# A nanobody against a Roadblock/LC7 domain

The surface this nanobody covers is a stretch of exposed β-strand flanked by helices, largely hydrophobic but with several charged side chains. It belongs to a Roadblock/LC7 domain-containing protein from Roseobacteraceae.

Target sequence: MTHDDLSRFRAGIGTCELLTLVDLSTGTVLMSDSDVHFGQERLDHLCDLARSVFTGDLAATGTAILAGPTGSRVFVQSPDDATEVLCGLFGPAADLGAACAAGAALFHRDRVA

Starting nanobody: EVQLVESGGGVVQPGGSLRLSCAASGFSLSTSLNYWYRQAAGIERELIASILSPTAIEYVDSVKGRFTISRDNSENTMYLQMNSLRAEDTGLYYCASEKLVALADLERVGNYWGQGTLVTVSS

Residues are numbered sequentially along each chain, not by an antibody scheme. At the start, the binder's CDR3 loop lies along the target strand from Ile65 to Gly68, with CDR1 near target Leu66 and Arg73, and CDR2 near target Ser52.

All structures and binding effects here are computed predictions, not experimental measurements. Each step edits the template, the best design so far, and only a variant that comes out ahead replaces it.

## 1. L103D

What happens when L103D puts an acid into CDR3?

Predicted affinity falls. Binder Leu103 rests against target Ile65, Gly97 and Cys100, whereas the aspartate variant cannot be placed reliably. A charged group is probably costly to bury in this nonpolar patch.

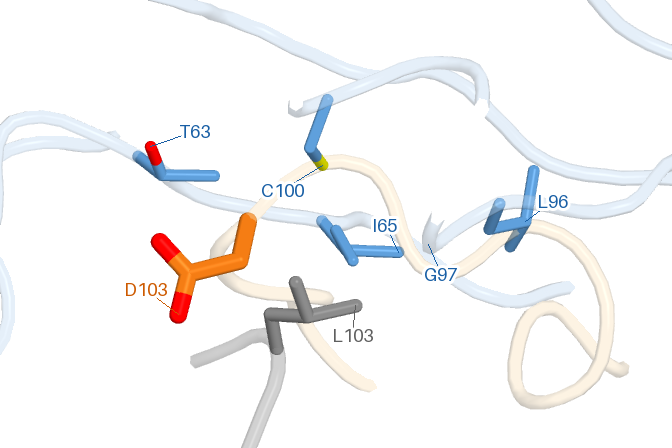
L103D laid onto the template's pose, with the old side chain gray, the new one orange, and target residues including Ile65, Gly97 and Cys100 blue. Each close-up shows one of several predicted models, with close polar atoms joined by dashes; only those that persist from model to model count as bonds in the text.

## 2. K99I and L103W

How does CDR3 fare with two hydrophobic replacements, K99I and L103W?

The pair comes out behind in the prediction. In the template, binder Lys99 makes a backbone hydrogen bond with target Ala67; the variant's contacts are uncertain. Tryptophan may crowd the space beside target Ile65 and Cys100, or isoleucine may disturb the loop, but the effects cannot be separated.

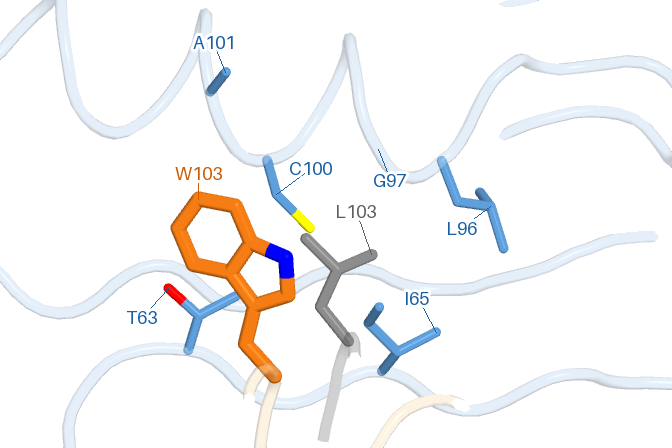
L103W beside target Ile65, Gly97 and Cys100.

## 3. L100H and L103M

What follows from exchanging two CDR3 leucines through L100H and L103M?

Predicted affinity drops. Binder Leu100 ordinarily sits among target Val53, Leu58 and Leu66, and no dependable pose emerges after the edits. Polar histidine seems a greater departure from leucine than methionine does, though either edit could contribute.

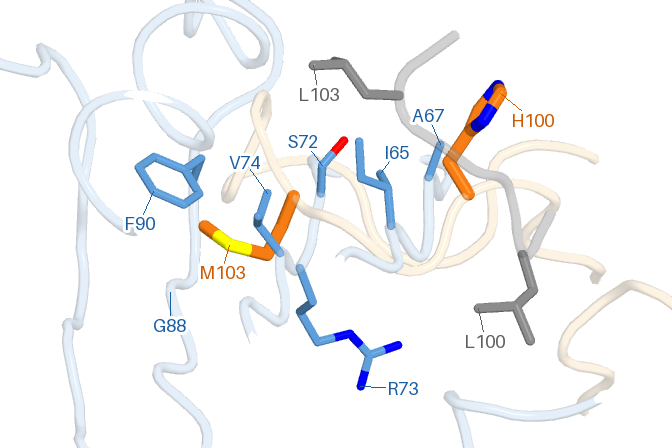
L100H and L103M laid onto the template's pose, with target Ile65, Ala67, Arg73 and Phe90.

## 4. L100G

And if L100G alone removes that CDR3 side chain?

This variant comes out behind in the prediction, and its placement is unsure. Glycine has nothing to offer target Val53, Leu58 and Leu66, and it makes a backbone more flexible. Leucine probably serves to fill this hydrophobic site.

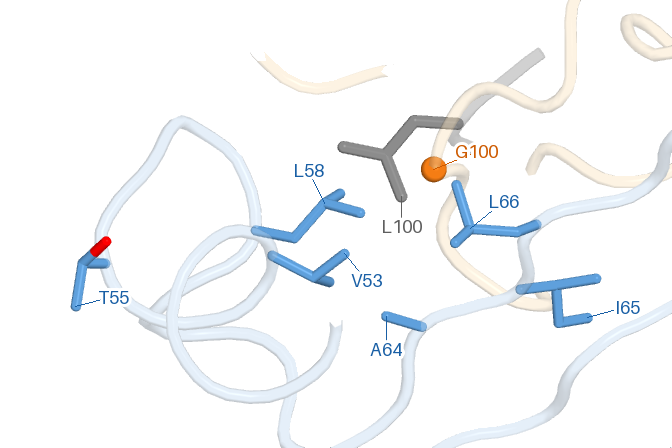
L100G with target Val53, Leu58 and Leu66.

## 5. E58Y and A102P

Where do E58Y in CDR2 and A102P in CDR3 leave the design?

Predicted affinity rises, and both edits enter the template. Binder Glu58 only grazes target His45, while Tyr58 lies against it, as suits two aromatic rings. Binder Ala102 brushes target Leu58 and Thr63; Pro102 has no lasting contact but may stiffen the loop.

Elsewhere, binder Thr31 and Leu52 reach target Leu58 and binder Leu33 meets target Arg73, while binder Leu100 loses target Val53. Neither edit can be credited alone.

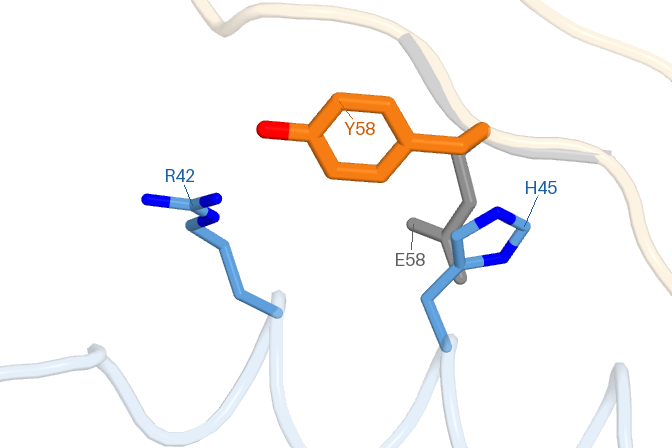
E58Y near target Arg42 and His45, with the old binder laid onto the new pose.

## 6. T31F and K99L

What is the effect of T31F in CDR1 together with K99L in CDR3?

Predicted affinity falls sharply. The template has binder Thr31 against target Leu58 and the backbone of binder Lys99 bonded to target Ala67, but the variant has no trustworthy pose. Phenylalanine may be too bulky. Both variants with a hydrophobic residue at binder position 99 lose ground, although neither isolates that edit.

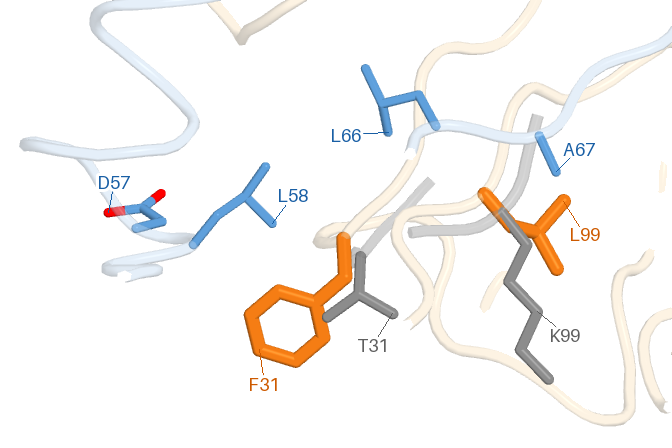
K99L and T31F with target Asp57, Leu58, Leu66 and Ala67.

## 7. I57V

Does it matter if I57V shortens a CDR2 side chain by one carbon?

The variant comes out far behind in the prediction. Binder Ile57 has only a glancing contact with target His45, and the valine variant cannot be positioned with confidence. The contacts do not explain so large a loss.

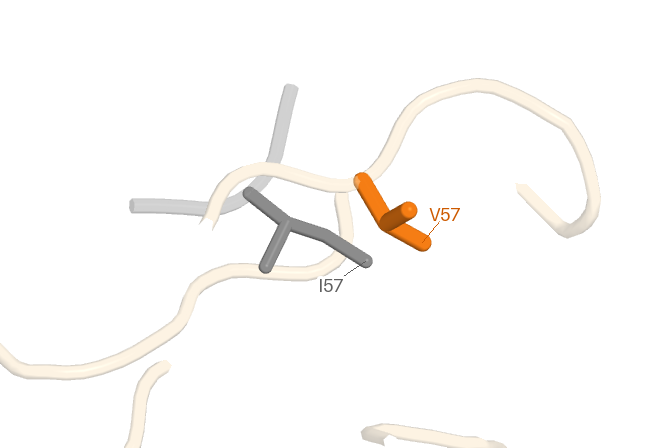
I57V, with no target residue near enough to be drawn.

## 8. E98T

How does the prediction respond when E98T takes a charge out of CDR3?

Predicted affinity rises greatly, and the edit is kept. Binder Glu98 lies along target Leu66, Ala67 and Gly68 and forms a salt bridge with target Arg73. Thr98 keeps the strand contacts without the bridge.

Around it, binder Tyr35 trades its hydrogen bond to target Arg73 for contact with target Pro69, and binder Leu33 leaves target Leu49 and Arg73. Binder Leu100 regains target Val53, and binder Asn111 bonds to the backbone of target Ala67. Threonine, compact and at home in extended chains, may let the loop settle well enough to outweigh the lost bridge.

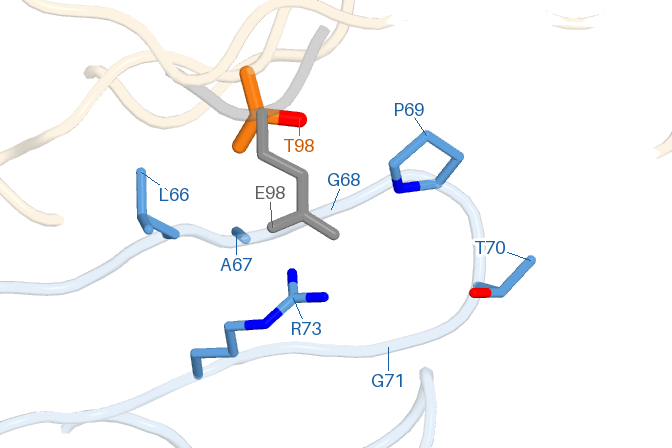
E98T beside target Leu66, Ala67, Gly68 and Arg73.

## 9. V109A and N111Y

What comes of shrinking one CDR3 residue with V109A and enlarging another with N111Y?

The pair comes out ahead in the prediction and joins the template. Binder Val109 rests on target Ala67, which Ala109 scarcely reaches. Binder Tyr111 gives up asparagine's hydrogen bonds to the target backbone at Ala67 and Gly68, but still covers Gly68 and Pro69.

Binder Pro102 now meets target Leu58 and Thr61, as binder Thr31 and Leu52 leave that leucine. An aromatic face often suits proline, and alanine may make room, but their shares are unknown.

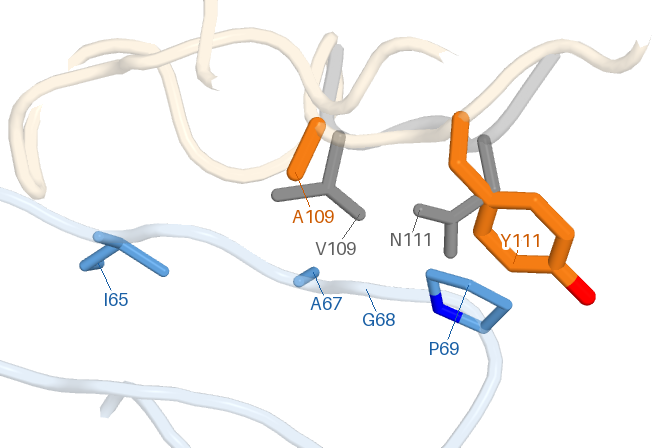
N111Y and V109A with target Ile65, Ala67, Gly68 and Pro69.

## 10. L106V

How does a shorter branched side chain, L106V, do in CDR3?

Predicted affinity holds about level, so the template stays. Binder Val106 keeps leucine's contacts with target Ile65 and Leu96 and adds Gly97, while binder Leu103 picks up target Gly97 and Ala101. Either aliphatic residue seems adequate, and the extra contacts bring no clear gain.

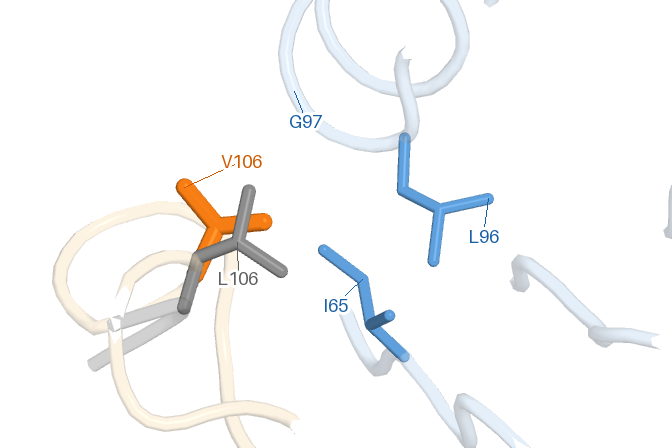
L106V with target Ile65, Leu96 and Gly97.

## 11. T55Y and L100D

What happens with T55Y in CDR2 and L100D in CDR3?

The prediction puts this variant far behind, without a reliable pose. In the template, binder Thr55 skims target Asp48 and Ser52, while binder Leu100 nestles among target Val53, Leu58, Ala64 and Leu66. A charge in that hydrophobic site is a likely cause, consistent with steps 3 and 4, although tyrosine may add to the loss.

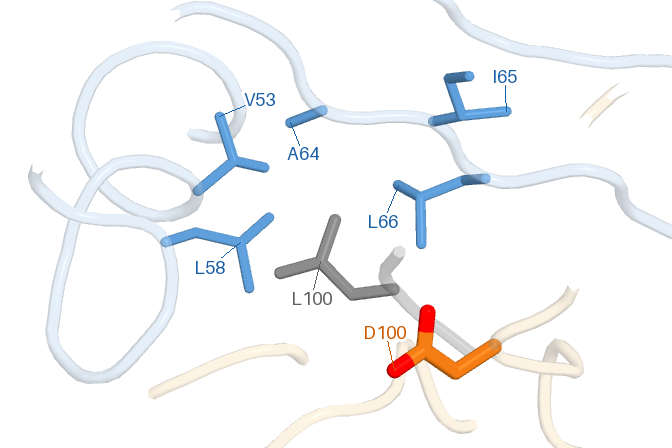
L100D laid onto the template's pose, among target Val53, Leu58, Ala64 and Leu66.

## 12. L103K and L106F

How do L103K and L106F, a base and an aromatic ring in CDR3, compare with the leucines?

They come out behind in the prediction. Binder Lys103 keeps a backbone hydrogen bond to target Thr63 and contact with Thr63 and Cys100. Binder Phe106 retains target Leu96 but exchanges Ile65 for Gly97.

Binder Pro102 loses target Leu58 and Thr61, while binder Thr31 and Leu52 return to that leucine and binder Thr98 bonds to the backbone of target Ala67. The cost could lie in charge near a nonpolar patch, in the ring's fit, or both.

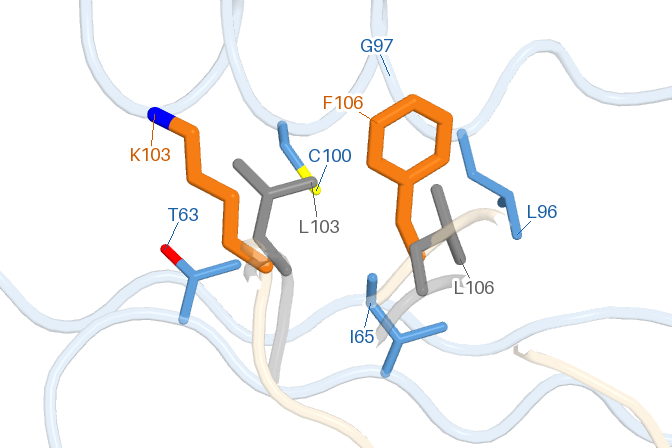
L103K and L106F with target Thr63, Ile65, Leu96 and Cys100.

## 13. L33M and S53H

What do L33M in CDR1 and S53H in CDR2 do together?

Predicted affinity is essentially unchanged, and neither is kept. Binder Met33 adds target Leu49 to the existing contact with Leu66. Binder His53 loses serine's hydrogen bond to target Ser52 and merely brushes it. A gain and a loss may cancel, or both may be minor.

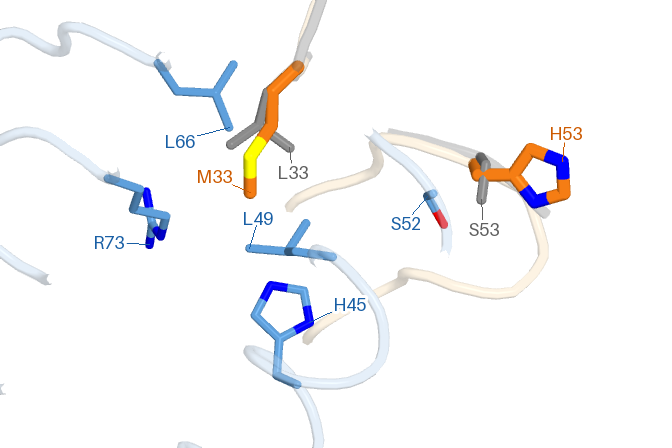
L33M and S53H with target Leu49, Ser52 and Leu66.

## 14. A109L

Which way does the prediction move when A109L enlarges a CDR3 side chain?

Predicted affinity falls steeply. Binder Ala109 hardly meets target Ala67, whereas Leu109 presses on both Ala67 and Ile65. However, binder Thr98 loses its packing with target Gly68, as does binder Leu103 with target Thr63. The added bulk may pry the loop from its seat, gaining local contact at its neighbors' expense.

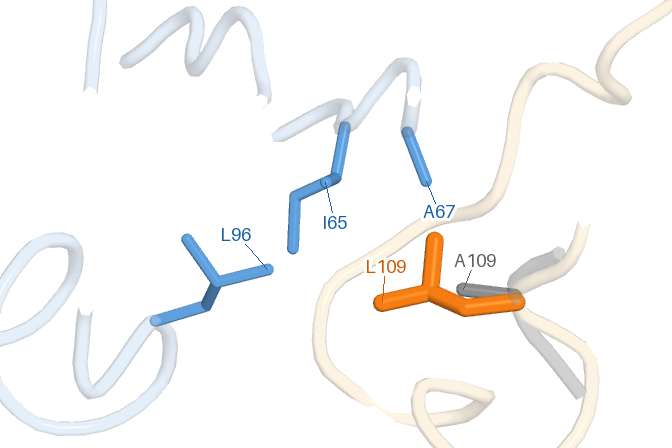
A109L beside target Ile65, Ala67 and Leu96.

## 15. Y59S and A109Y

What if Y59S removes a ring from CDR2 while A109Y adds one to CDR3?

This pair comes out far behind in the prediction. Binder position 59 only grazes target Glu41 with either residue, and binder Tyr109 loses even alanine's light touch on target Ala67.

Binder Pro102 parts from target Leu58 and Thr61, and binder Leu103 no longer rests on target Thr63. Gains for binder Thr31 and Leu52 on target Leu58, and binder Tyr58 on target Glu41, do not compensate. Bulk at 109 again looks unfavorable, though Y59S may contribute.

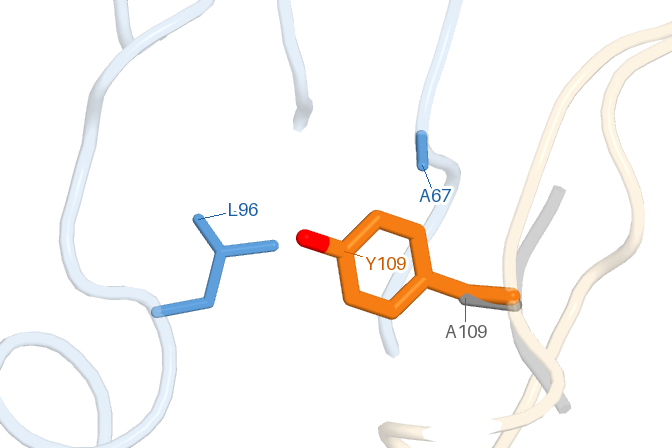
A109Y with target Ala67 and Leu96.

## 16. L52D

How does an acid in CDR2, L52D, affect the design?

Predicted affinity falls. Binder Leu52 lies against target Leu49 and Ser52; Asp52 instead forms a salt bridge with target Arg73, and the pose shifts. Binder Thr31 gains target Leu49 and binder Leu33 gains target Arg73, but binder Ser53 loses its bond to target Ser52, and binder Ala56 leaves target Asp48 and Leu49. The bridge apparently does not repay the lost fit along the helix.

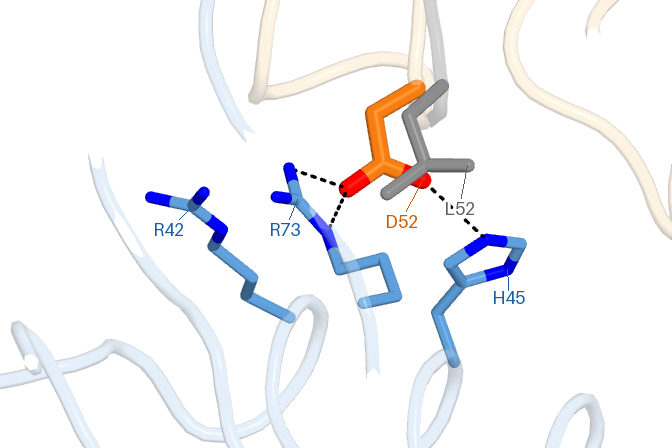
L52D with target Arg42, His45 and Arg73, the old binder laid onto the new pose.

## 17. T55G and L103A

What results from trimming both CDR2 and CDR3 with T55G and L103A?

The variant roughly ties in the prediction, leaving the template in place. Binder Gly55, like threonine, skims target Asp48 and Ser52. Binder Ala103 preserves the backbone hydrogen bond to target Thr63 and the contacts with Thr63 and Cys100. In this template, leucine's full length appears dispensable there.

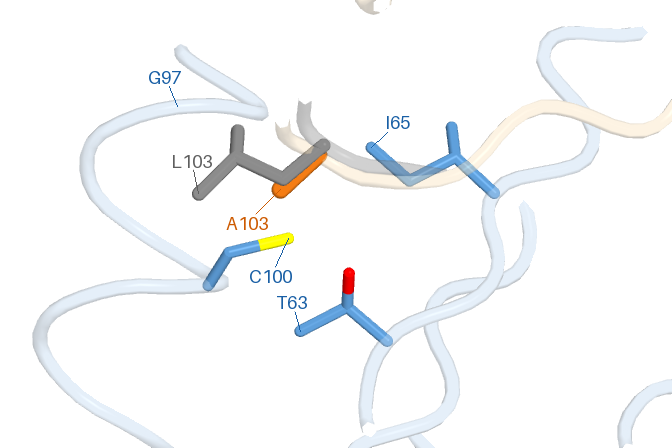
L103A with target Thr63, Ile65, Gly97 and Cys100.

## 18. S53V

What changes when S53V makes a polar CDR2 residue nonpolar?

Predicted affinity stays about the same, and the edit is not kept. Binder Ser53 hydrogen-bonds to target Ser52, which the valine touches only lightly. As step 13 also suggests, this bond seems to add little, perhaps because water can replace it.

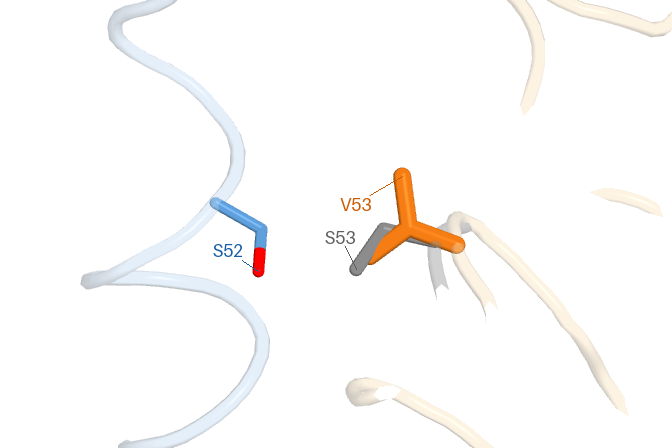
S53V beside target Ser52.

## What this target wants from a binder

The best design overall is the template from step 9, carrying E58Y, E98T, A102P, V109A and N111Y. It comes out far ahead of the start in the prediction, with a confidently modelled interface.

Final nanobody: EVQLVESGGGVVQPGGSLRLSCAASGFSLSTSLNYWYRQAAGIERELIASILSPTAIYYVDSVKGRFTISRDNSENTMYLQMNSLRAEDTGLYYCASTKLVPLADLERAGYYWGQGTLVTVSS

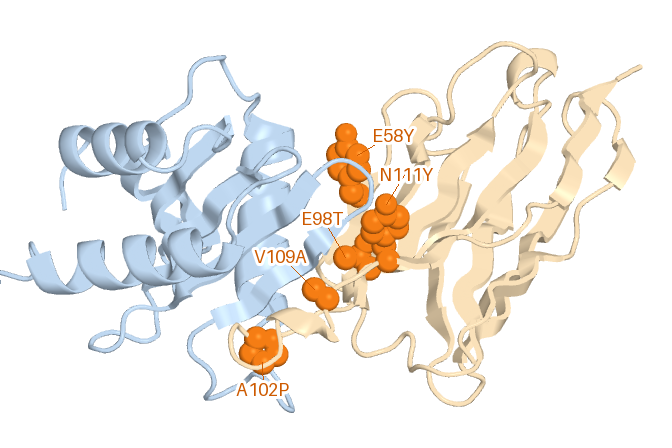
The whole final complex, with the target pale blue, the binder pale orange, and side chains that differ from the start as orange spheres.

The predictions favor a CDR3 seated closely along the target strand, with backbone hydrogen bonds from binder Val101 to target Ile65 and binder Leu103 to target Thr63. They favor leucine at binder position 100, filling the site around target Val53, Leu58 and Leu66, and threonine over glutamate at 98. Binder positions 103 and 106 suit modest nonpolar residues: leucine or alanine at the first, leucine or valine at the second.

Small Ala109 in the binder is favored together with Tyr111, which covers target Gly68 and Pro69. Likewise, binder Pro102 is favored together with Tyr58, which meets target His45. Along that target helix, binder position 52 does better with leucine than aspartate, while 53 is tolerant.

The predictions argue against acids at binder positions 52, 98 and 103, replacing Leu100 with glycine or a polar residue, bulk at 109, and shortening Ile57. Hydrophobic replacements for binder Lys99 are suspect, though seen only in pairs. Throughout, the fit of whole loops appears to matter more than an added local contact or a salt bridge to target Arg73.